Substitutions in a nanobody against exodeoxyribonuclease 7 small subunit

The target was exodeoxyribonuclease 7 small subunit from Chloroflexota, possibly a single domain of it.

Target sequence: MNDNSKMNLESLSFEQAMQELEQIVTQLENGEQTLQETLAYYQRGQTLVQYCLRLLEQAELTIRTVNDEKP

Starting nanobody, numbered sequentially like the target: QVQLVESGGGSVQAGGSLRLSCAASGTTSSIATMGWFRQAPGKEREGVAALRTILGRTYYADSVKGRFTVSLDNAKNTVYLQMNSLKPEDTALYYCAAGRRFTTRLLNPDKYDYWGQGTQVTVSA

In silico complex, binder last:
């Protein structure tokens, strides 16, 4: 069993990451958190955004390969 | 890095419309926000409209709500600003910007890492 307790995102699906990111955005925009919670949400939000962007980049490369094989 | 190229600026009569385009190229895979800013003579650069690239949420300055629409074509890495019901007060140099950081202050120019050269919009009375 791998030790993933240190905030490893790689087990999250794109949909799970999007859901968590949307919740973070909503909470931050409502403005009711402590400073410590706010800082944690910003850090997590940045991590999730970059993770989602990496997953989309990988999907785009896969779609391009399929399209190139179907001229 | 990231290069941003604006187009679509010009002169128009009050009440008219313009559509600005901003094409992003280079290492665009880490861009979290894209937005439009403007600067009129003698004024500070101000945020006009912005969006989150992942969630698609859009944000507008109060002065343009209901008149301007920002949108993103992910396949082309291009952001648009549709400007309707233009007023002389909208006259400014319009800049496209892109940022890598997650933020709640999408209309704050300090949150952006890459900037275009700007395109002039002039609205005559």
């Amino acid at each position: 069993m791998n030790d993933n307790s240190k905030m490893n995102l790689e087990s999250l699906s794109f949909e799970q990451a999007m859901q968590e990111l949307e919740q973070i955005v909503t909470q931050l925009e409502n403005g009711e958190q402590t400073l410590q919670e706010t800082l944690a949400y910003y850090q997590r939000g940045q991590t999730l955004v970059q993770y989602c962007l990496r997953l989309l980049e990988q999907a785009e490369l896969t779609i391009r390969t399929v399209n190139d094989e179907k001229p | 890095q990231v290069q941003l190229v604006e187009s679509g600026g010009g002169s128009v009569q009050a009440g008219g419309s313009l559509r600005l385009s901003c094409a992003a190229s280079g290492t665009t895979s880490s861009i979290a926000t894209m937005g439009w800013f403007r600067q009129a003579p003698g004024k500070e650069r101000e945020g006009v409209a912005a969006l989150r690239t992942i969630l698609g949420r859009t944000y507008y300055a109060d002065s343009v709500k209901g008149r301007f629409t920002v949108s993103l074509d992910n396949a082309k890495n291009t952001v648009y600003l549709q400007m309707n019901s233009l007023k002389p007060e909208d006259t400014a140099l319009y800049y496209c910007a892109a940022g890598r950081r997650f933020t709640t202050r999408l209309l704050n120019p300090d949150k952006y890492d890459y900037w275009g050269q700007g395109t002039q919009v002039t609205v005559s009375a």

All structures and binding changes here were computed, not measured.

The first design carried L55I/R100L, and its predicted affinity fell far below that of the starting nanobody, which remained the incumbent. Leu55 in CDR2 had rested against the target's Met18, Leu21, Glu22 and Val25, while Arg100 in CDR3 had made a backbone hydrogen bond to target Gln50. The variant had no reliable pose. Isoleucine branches closer to the backbone than leucine and may have fitted poorly, but either substitution could have been responsible.

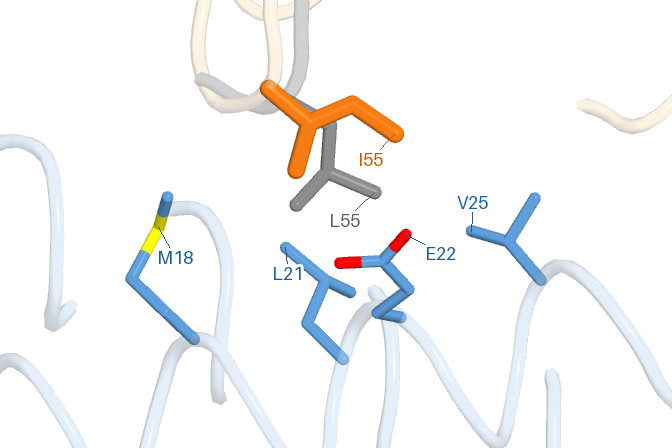
L55I on the incumbent's pose near target Met18, Leu21, Glu22 and Val25, with the old side chain gray, the new one orange and target residues blue. Throughout, dashed lines are the polar contacts of just the one model drawn; only those that persist from model to model count as bonds in the text.

With I31V/Y59V, the complex was expected to be less stable than the incumbent's. Position 31 in CDR1 only grazed target Leu53, before and after. Tyr59 in CDR2 had lain against target Glu29 and hydrogen-bonded to it, whereas the short, nonpolar valine held no lasting contact. The binder's Leu55 and Arg57 also lost target Val25, and Arg57 lost its hydrogen bond to target Thr26. This pointed to the tyrosine as the costlier loss, though it was not tested alone.

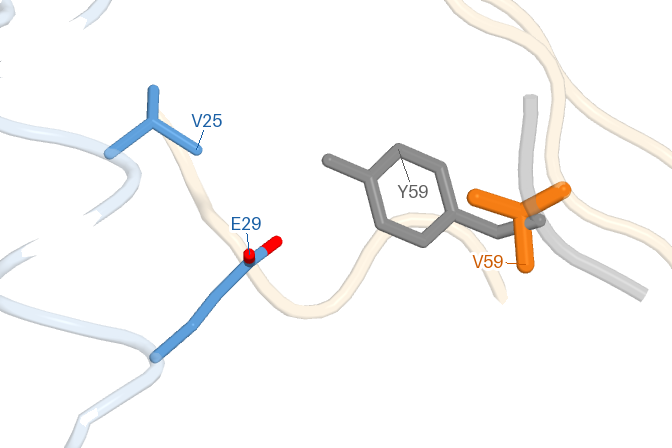
Y59V with target Val25 and Glu29.

R52N/F102M probably impaired binding severely. Arg52 in CDR2 had touched target Val25 and formed a salt bridge with Glu29. Phe102 in CDR3 had sat among the target's Leu21, Ile24, Val25, Leu28, Tyr42, Gly45, Gln46 and Val49, with a backbone hydrogen bond to Gln46. The design gave up a charge and a broad nonpolar ring together, and without a credible pose their effects could not be separated.

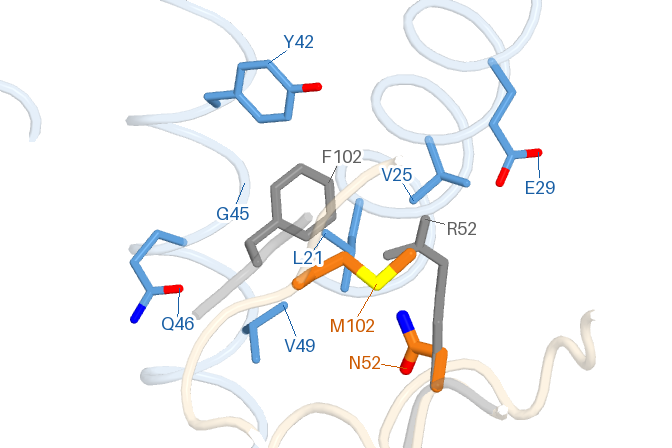
F102M and R52N on the incumbent's pose near target Leu21, Val25, Glu29, Tyr42, Gly45, Gln46 and Val49.

The next design carried T104K alone, and modelled affinity dropped steeply. Thr104 in CDR3 had nestled against the target's Leu28 and Tyr42 and hydrogen-bonded to the tyrosine. No dependable pose emerged with lysine. A long, charged side chain was presumably hard to accommodate on this largely nonpolar patch, even with target Glu29 nearby.

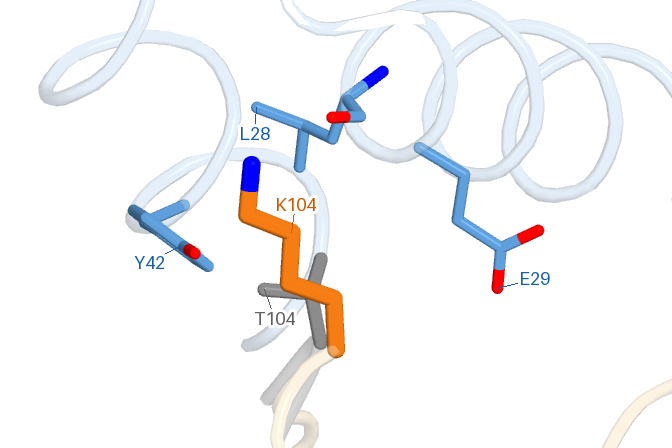
T104K on the incumbent's pose near target Leu28, Glu29 and Tyr42.

When the binder acquired T104V, the complex was predicted to be more stable, and this design became the incumbent. Valine has nearly the shape of threonine, with a methyl in place of the hydroxyl. It gave up the hydrogen bond to target Tyr42 but stayed against that residue and Leu28, and added contact with Glu29. Elsewhere, the binder's Arg57 slipped off target Val25. A compact nonpolar group apparently served position 104 better than the hydrogen bond had.

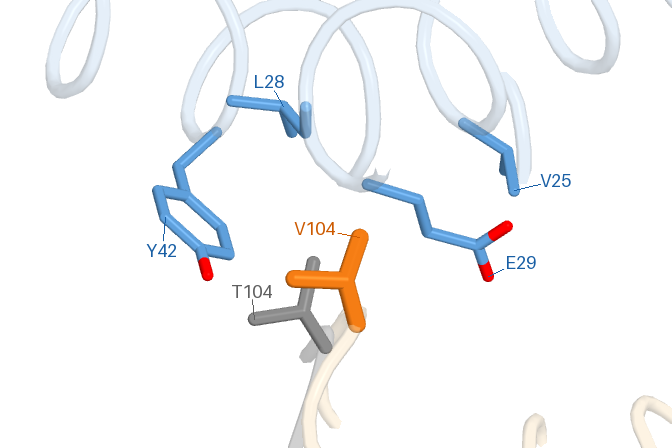
T104V with target Val25, Leu28, Glu29 and Tyr42.

R57T probably weakened binding greatly relative to the new incumbent. Arg57 in CDR2 had formed salt bridges with the target's Glu22 and Glu29, which lie along the same side of a helix. Threonine has neither the charge nor the reach for this, and the variant found no convincing pose. As a lone substitution, it showed that the modelled interface depended heavily on position 57.

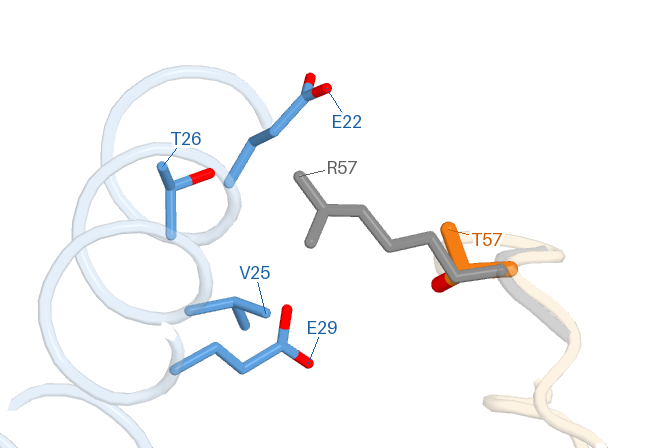
R57T on the incumbent's pose near target Glu22, Val25, Thr26 and Glu29.

In the design with S30A/R57H, computed affinity was far lower than the incumbent's. Ser30 in CDR1 had only brushed the target's Gln50 and Leu53, so Arg57 had more to lose. Histidine is shorter than arginine and mostly neutral at physiological pH, making it an unlikely partner for both target glutamates. That was a plausible cause, but the pair could not be placed with any certainty.

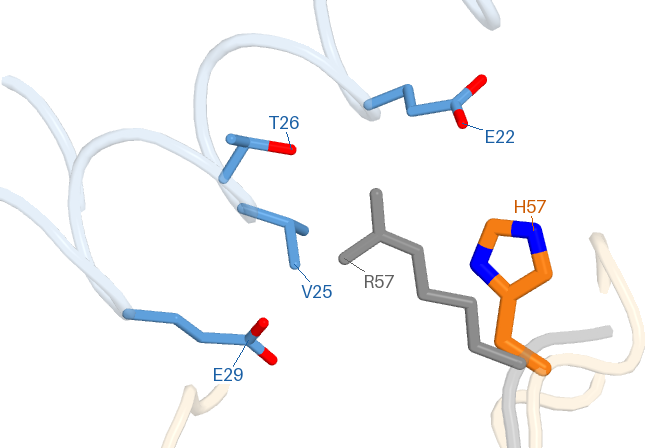
R57H on the incumbent's pose near target Glu22, Val25, Thr26 and Glu29.

Given I54Y/R57N, the complex was expected to be much less stable. Ile54 in CDR2 had occupied a hydrophobic patch formed by the target's Met18, Leu21, Cys52 and Leu53. Tyrosine may have crowded it, while asparagine removed the charge that had paired binder position 57 with the target's glutamates. Either could have explained the lack of a trustworthy pose.

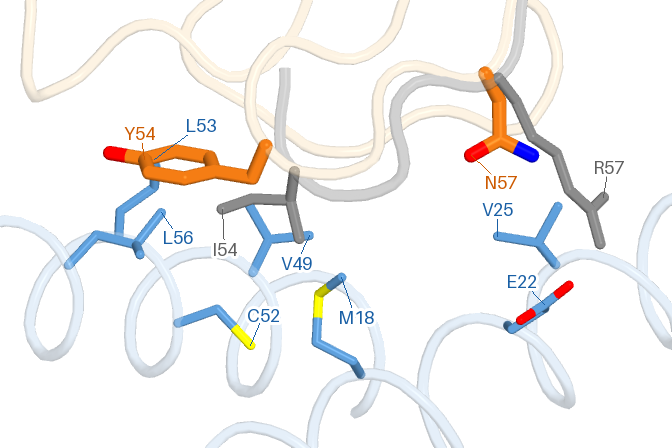
I54Y and R57N on the incumbent's pose near target Met18, Glu22, Val25, Val49, Cys52, Leu53 and Leu56.

R100N/F102H probably did great harm to binding. Arg100 had contributed a backbone hydrogen bond to target Gln50, and Phe102 had filled the nonpolar groove between the target helices bearing Val25 and Val49. Histidine kept a ring but put polar nitrogens where they might have been buried without partners. The pose was unresolved, and a cost from Asn100 could not be excluded.

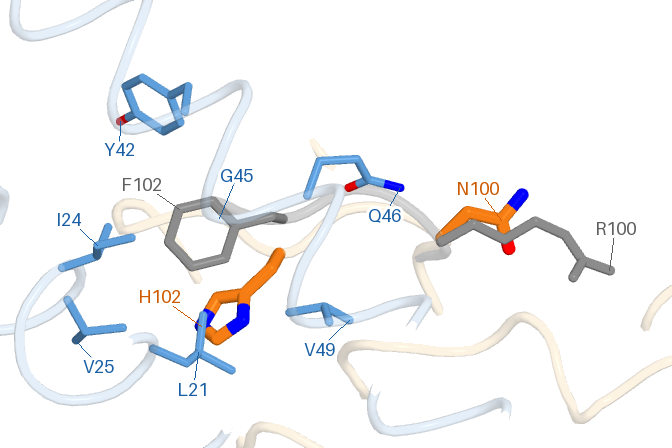
F102H and R100N on the incumbent's pose near target Leu21, Ile24, Val25, Tyr42, Gly45, Gln46 and Val49.

A design with I31V/L55Y showed a large decrease in predicted affinity. In the incumbent, Ile31 had made only glancing contact with target Leu53, while Leu55 had pressed against the target's Met18, Leu21 and Glu22. No reliable pose was obtained. The bulky tyrosine was the likelier cause, since trimming a peripheral isoleucine changes far less.

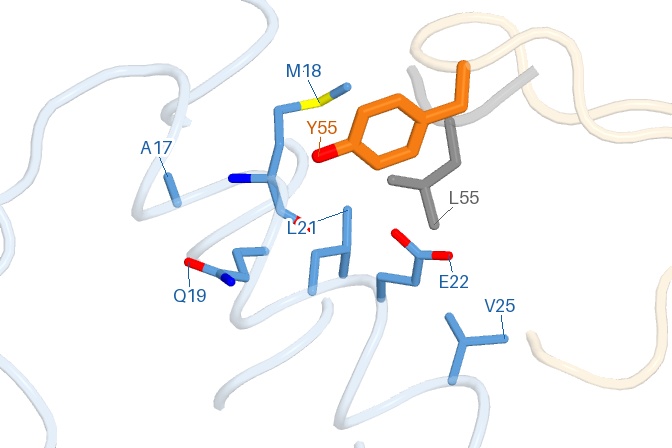
L55Y on the incumbent's pose near target Ala17, Met18, Gln19, Leu21, Glu22 and Val25.

With L55M, the complex was modelled as about as stable as before, and the incumbent was kept. The flexible, nonpolar methionine preserved leucine's contacts with the target's Met18, Leu21 and Glu22 and also reached Val25. The binder's Ser30 and Arg100 gained backbone hydrogen bonds to target Gln50 and Gln46, respectively, while its Ile54 lost target Leu21. These shifts brought no clear net benefit.

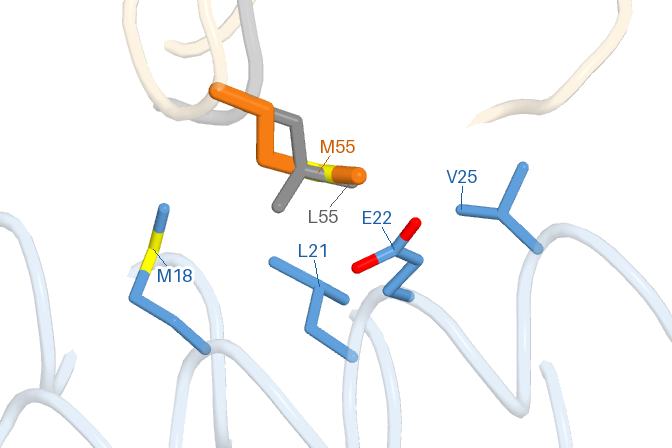
L55M with target Met18, Leu21, Glu22 and Val25.

L55Y on its own probably impaired binding severely. The contacts of Leu55 with the target's Met18, Leu21 and Glu22 again gave way to an uncertain pose, so the tyrosine was sufficient for the loss seen earlier alongside I31V. Since methionine had been tolerated, the site seemed to accept a pliable aliphatic chain but not a large, rigid ring with a hydroxyl.

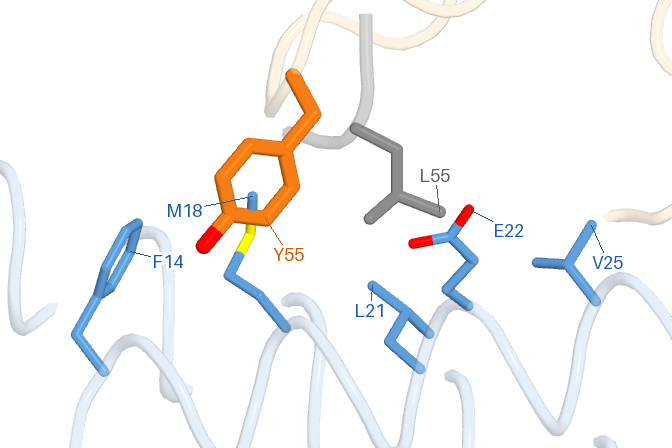
L55Y on the incumbent's pose near target Phe14, Met18, Leu21, Glu22 and Val25.

The next design carried R101M/F102L; its predicted affinity rose, and it became the incumbent. Arg101 in CDR3 had scarcely met target Gln46, whereas methionine settled against it. Leu102 touched much less of the groove than phenylalanine had, keeping the target's Tyr42 and Gly45 and the backbone hydrogen bond to Gln46. The binder's Ser30 and Arg100 gained backbone hydrogen bonds to target Gln50 and Gln46, respectively. The loop may have seated better, but those same bonds had appeared with L55M without a gain, and neither substitution was isolated.

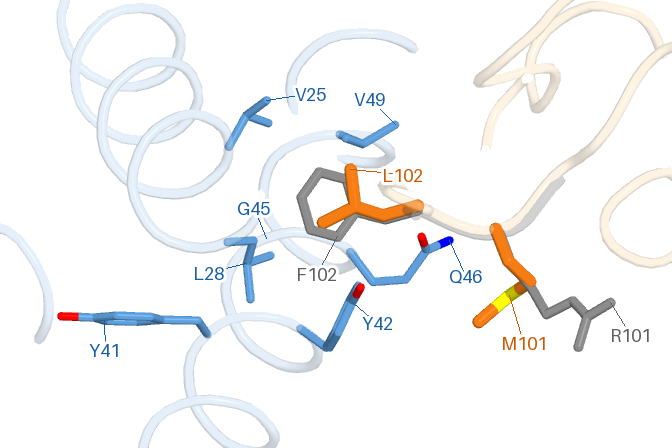
F102L and R101M with target Val25, Leu28, Tyr41, Tyr42, Gly45, Gln46 and Val49.

Once R52L/I54V was added, the complex was computed to be more stable, and this design took over as the incumbent. Leu52 stayed on target Val25 but gave up arginine's salt bridge with Glu29. Val54 kept the target's Met18, Leu21, Cys52 and Leu53 and, although smaller than isoleucine, added Val49. The binder's Arg57 regained target Val25 and its Leu102 reached target Val49, while its Ser30 and Arg100 lost their backbone hydrogen bonds to target Gln50. Together, the smaller side chains may have allowed closer hydrophobic packing, with binder Arg57 still pairing with target Glu29.

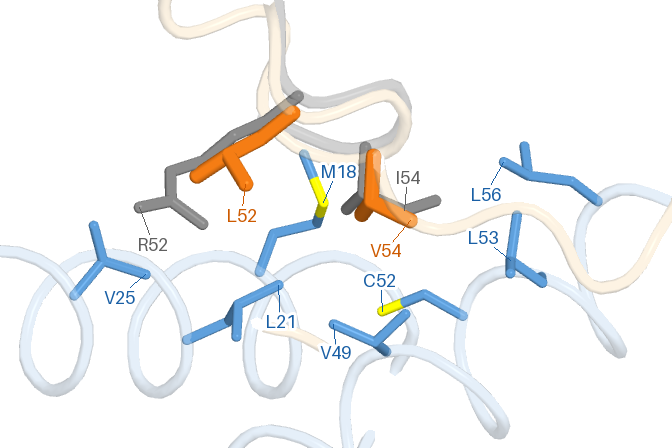
I54V and R52L with target Met18, Leu21, Val25, Val49, Cys52, Leu53 and Leu56.

L52R/L102F, which restored two starting residues, probably weakened binding. Arg52 touched target Val25, as leucine had, but did not recover its salt bridge. Phe102 regained its wide footprint in the groove, and Arg100 its backbone hydrogen bond to target Gln50. However, the binder's Leu55 lost target Val25, and its Arg57 lost the hydrogen bond to target Thr26. The leucines were favored as a pair, perhaps because they let CDR2 sit better, despite phenylalanine's broader contact.

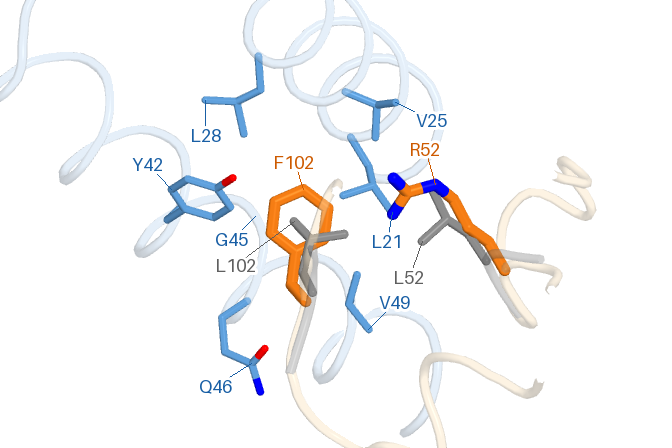
L102F and L52R with target Leu21, Val25, Leu28, Tyr42, Gly45, Gln46 and Val49.

For the design with R57N/V104S, modelled affinity was far below the incumbent's. Arg57 had lain along the target's Val25 and Glu29, hydrogen-bonded to Thr26 and formed a salt bridge with Glu29. Val104 had covered the target's Val25, Leu28 and Glu29. Small polar replacements removed both the charge and much of the nonpolar surface, and the absence of a credible pose left their shares unknown.

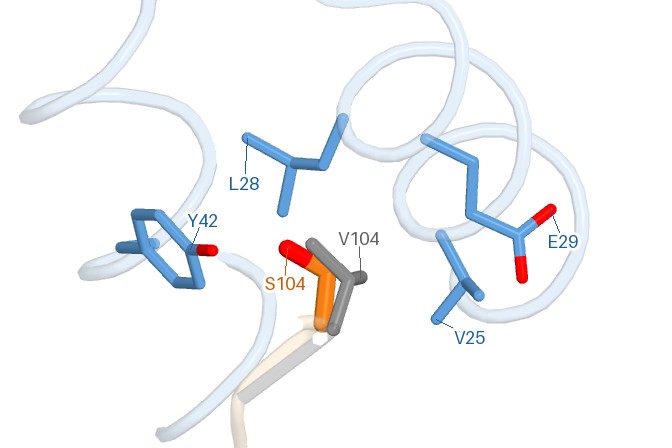
V104S on the incumbent's pose near target Val25, Leu28, Glu29 and Tyr42.

With L107M, the complex was expected to be about as stable as before, and the incumbent stood. Neither leucine nor methionine at this CDR3 position made persistent contact with the target, consistent with a conservative exchange away from the interface.

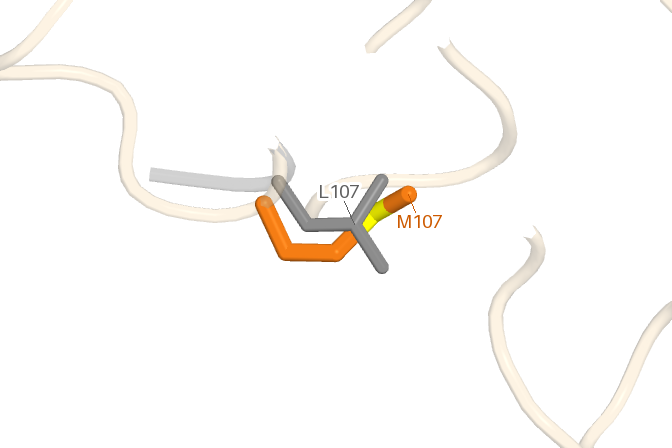
L107M, with no target residue close enough to be drawn.

S29R/R57K probably made little difference to binding, so it was not carried forward. In CDR1, Ser29 had skimmed the target's Leu53 and Glu57, and arginine rested against Glu57 without a salt bridge. The binder's Lys57 kept the salt bridge with target Glu29 but lost arginine's packing and its hydrogen bond to target Thr26, and Tyr59 no longer lay against that glutamate. Of the replacements tried at binder position 57, only lysine kept a full positive charge and only lysine was tolerated, although Arg29 may have offset a cost.

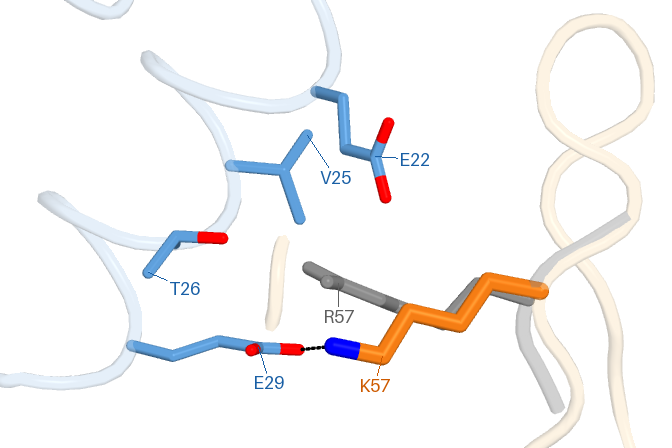
R57K with target Glu22, Val25, Thr26 and Glu29.

A design with L55T/L102K had much lower predicted affinity than the incumbent. Leu55 had covered the target's Met18, Leu21, Glu22 and Val25, and Leu102 had met its Gly45 and Val49, with a backbone hydrogen bond to Gln46. Threonine was shorter and more polar, and lysine brought a charge to the hydrophobic groove. Either might have accounted for the variant having no dependable pose.

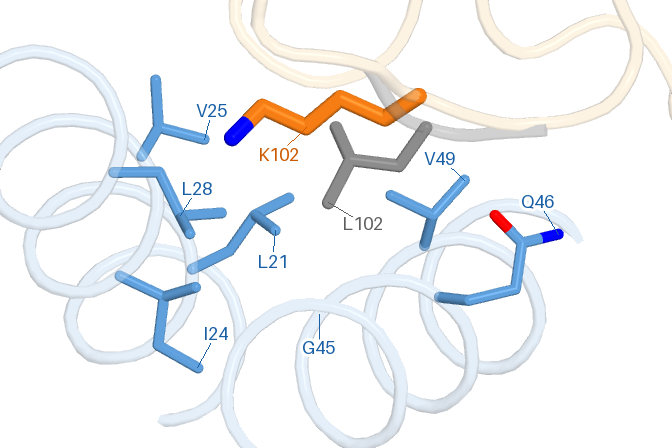
L102K on the incumbent's pose near target Leu21, Ile24, Val25, Leu28, Gly45, Gln46 and Val49.

The best design overall carried R52L/I54V/R101M/F102L/T104V. It was predicted to bind far better than the starting nanobody, with a confidently modelled interface.

Final sequence: QVQLVESGGGSVQAGGSLRLSCAASGTTSSIATMGWFRQAPGKEREGVAALLTVLGRTYYADSVKGRFTVSLDNAKNTVYLQMNSLKPEDTALYYCAAGRMLTVRLLNPDKYDYWGQGTQVTVSA

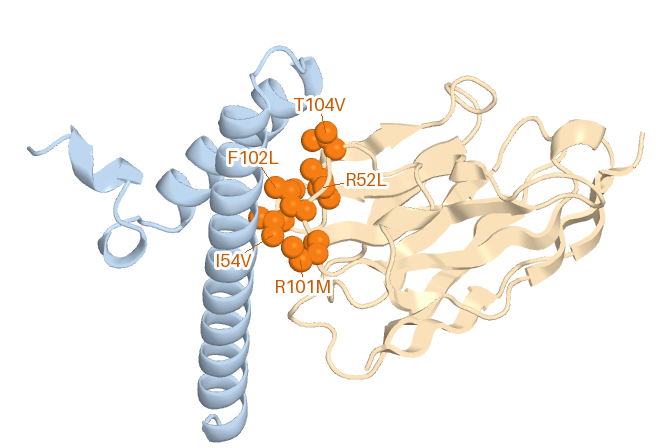
The whole final complex, with the target pale blue, the binder pale orange and side chains that differ from the start as orange spheres.

The predictions favored a binder that covered the target's helical face, around Met18, Leu21, Val25, Leu28, Val49, Cys52 and Leu53, with modest aliphatic side chains. In CDR2 these were Leu52 and Val54, gained as a pair, and leucine or methionine at 55. In CDR3 they were Met101 and Leu102, also gained as a pair, and Val104, the only gain traced to a single substitution. Backbone hydrogen bonds from binder positions 100 and 102 to target Gln46 accompanied this packing. Beside it, target Glu29 called for a long, positively charged side chain at binder position 57 and probably a hydrogen-bonding tyrosine at 59.

The predictions argued most directly against threonine at binder position 57, tyrosine at 55 and lysine at 104. Evidence from pairs also disfavored histidine or asparagine at 57, tyrosine at 54, isoleucine or threonine at 55, methionine, histidine or lysine at 102, and serine at 104. Overall, they favored a close nonpolar fit with the salt bridge from binder position 57 preserved, over larger side chains or more extensive contact.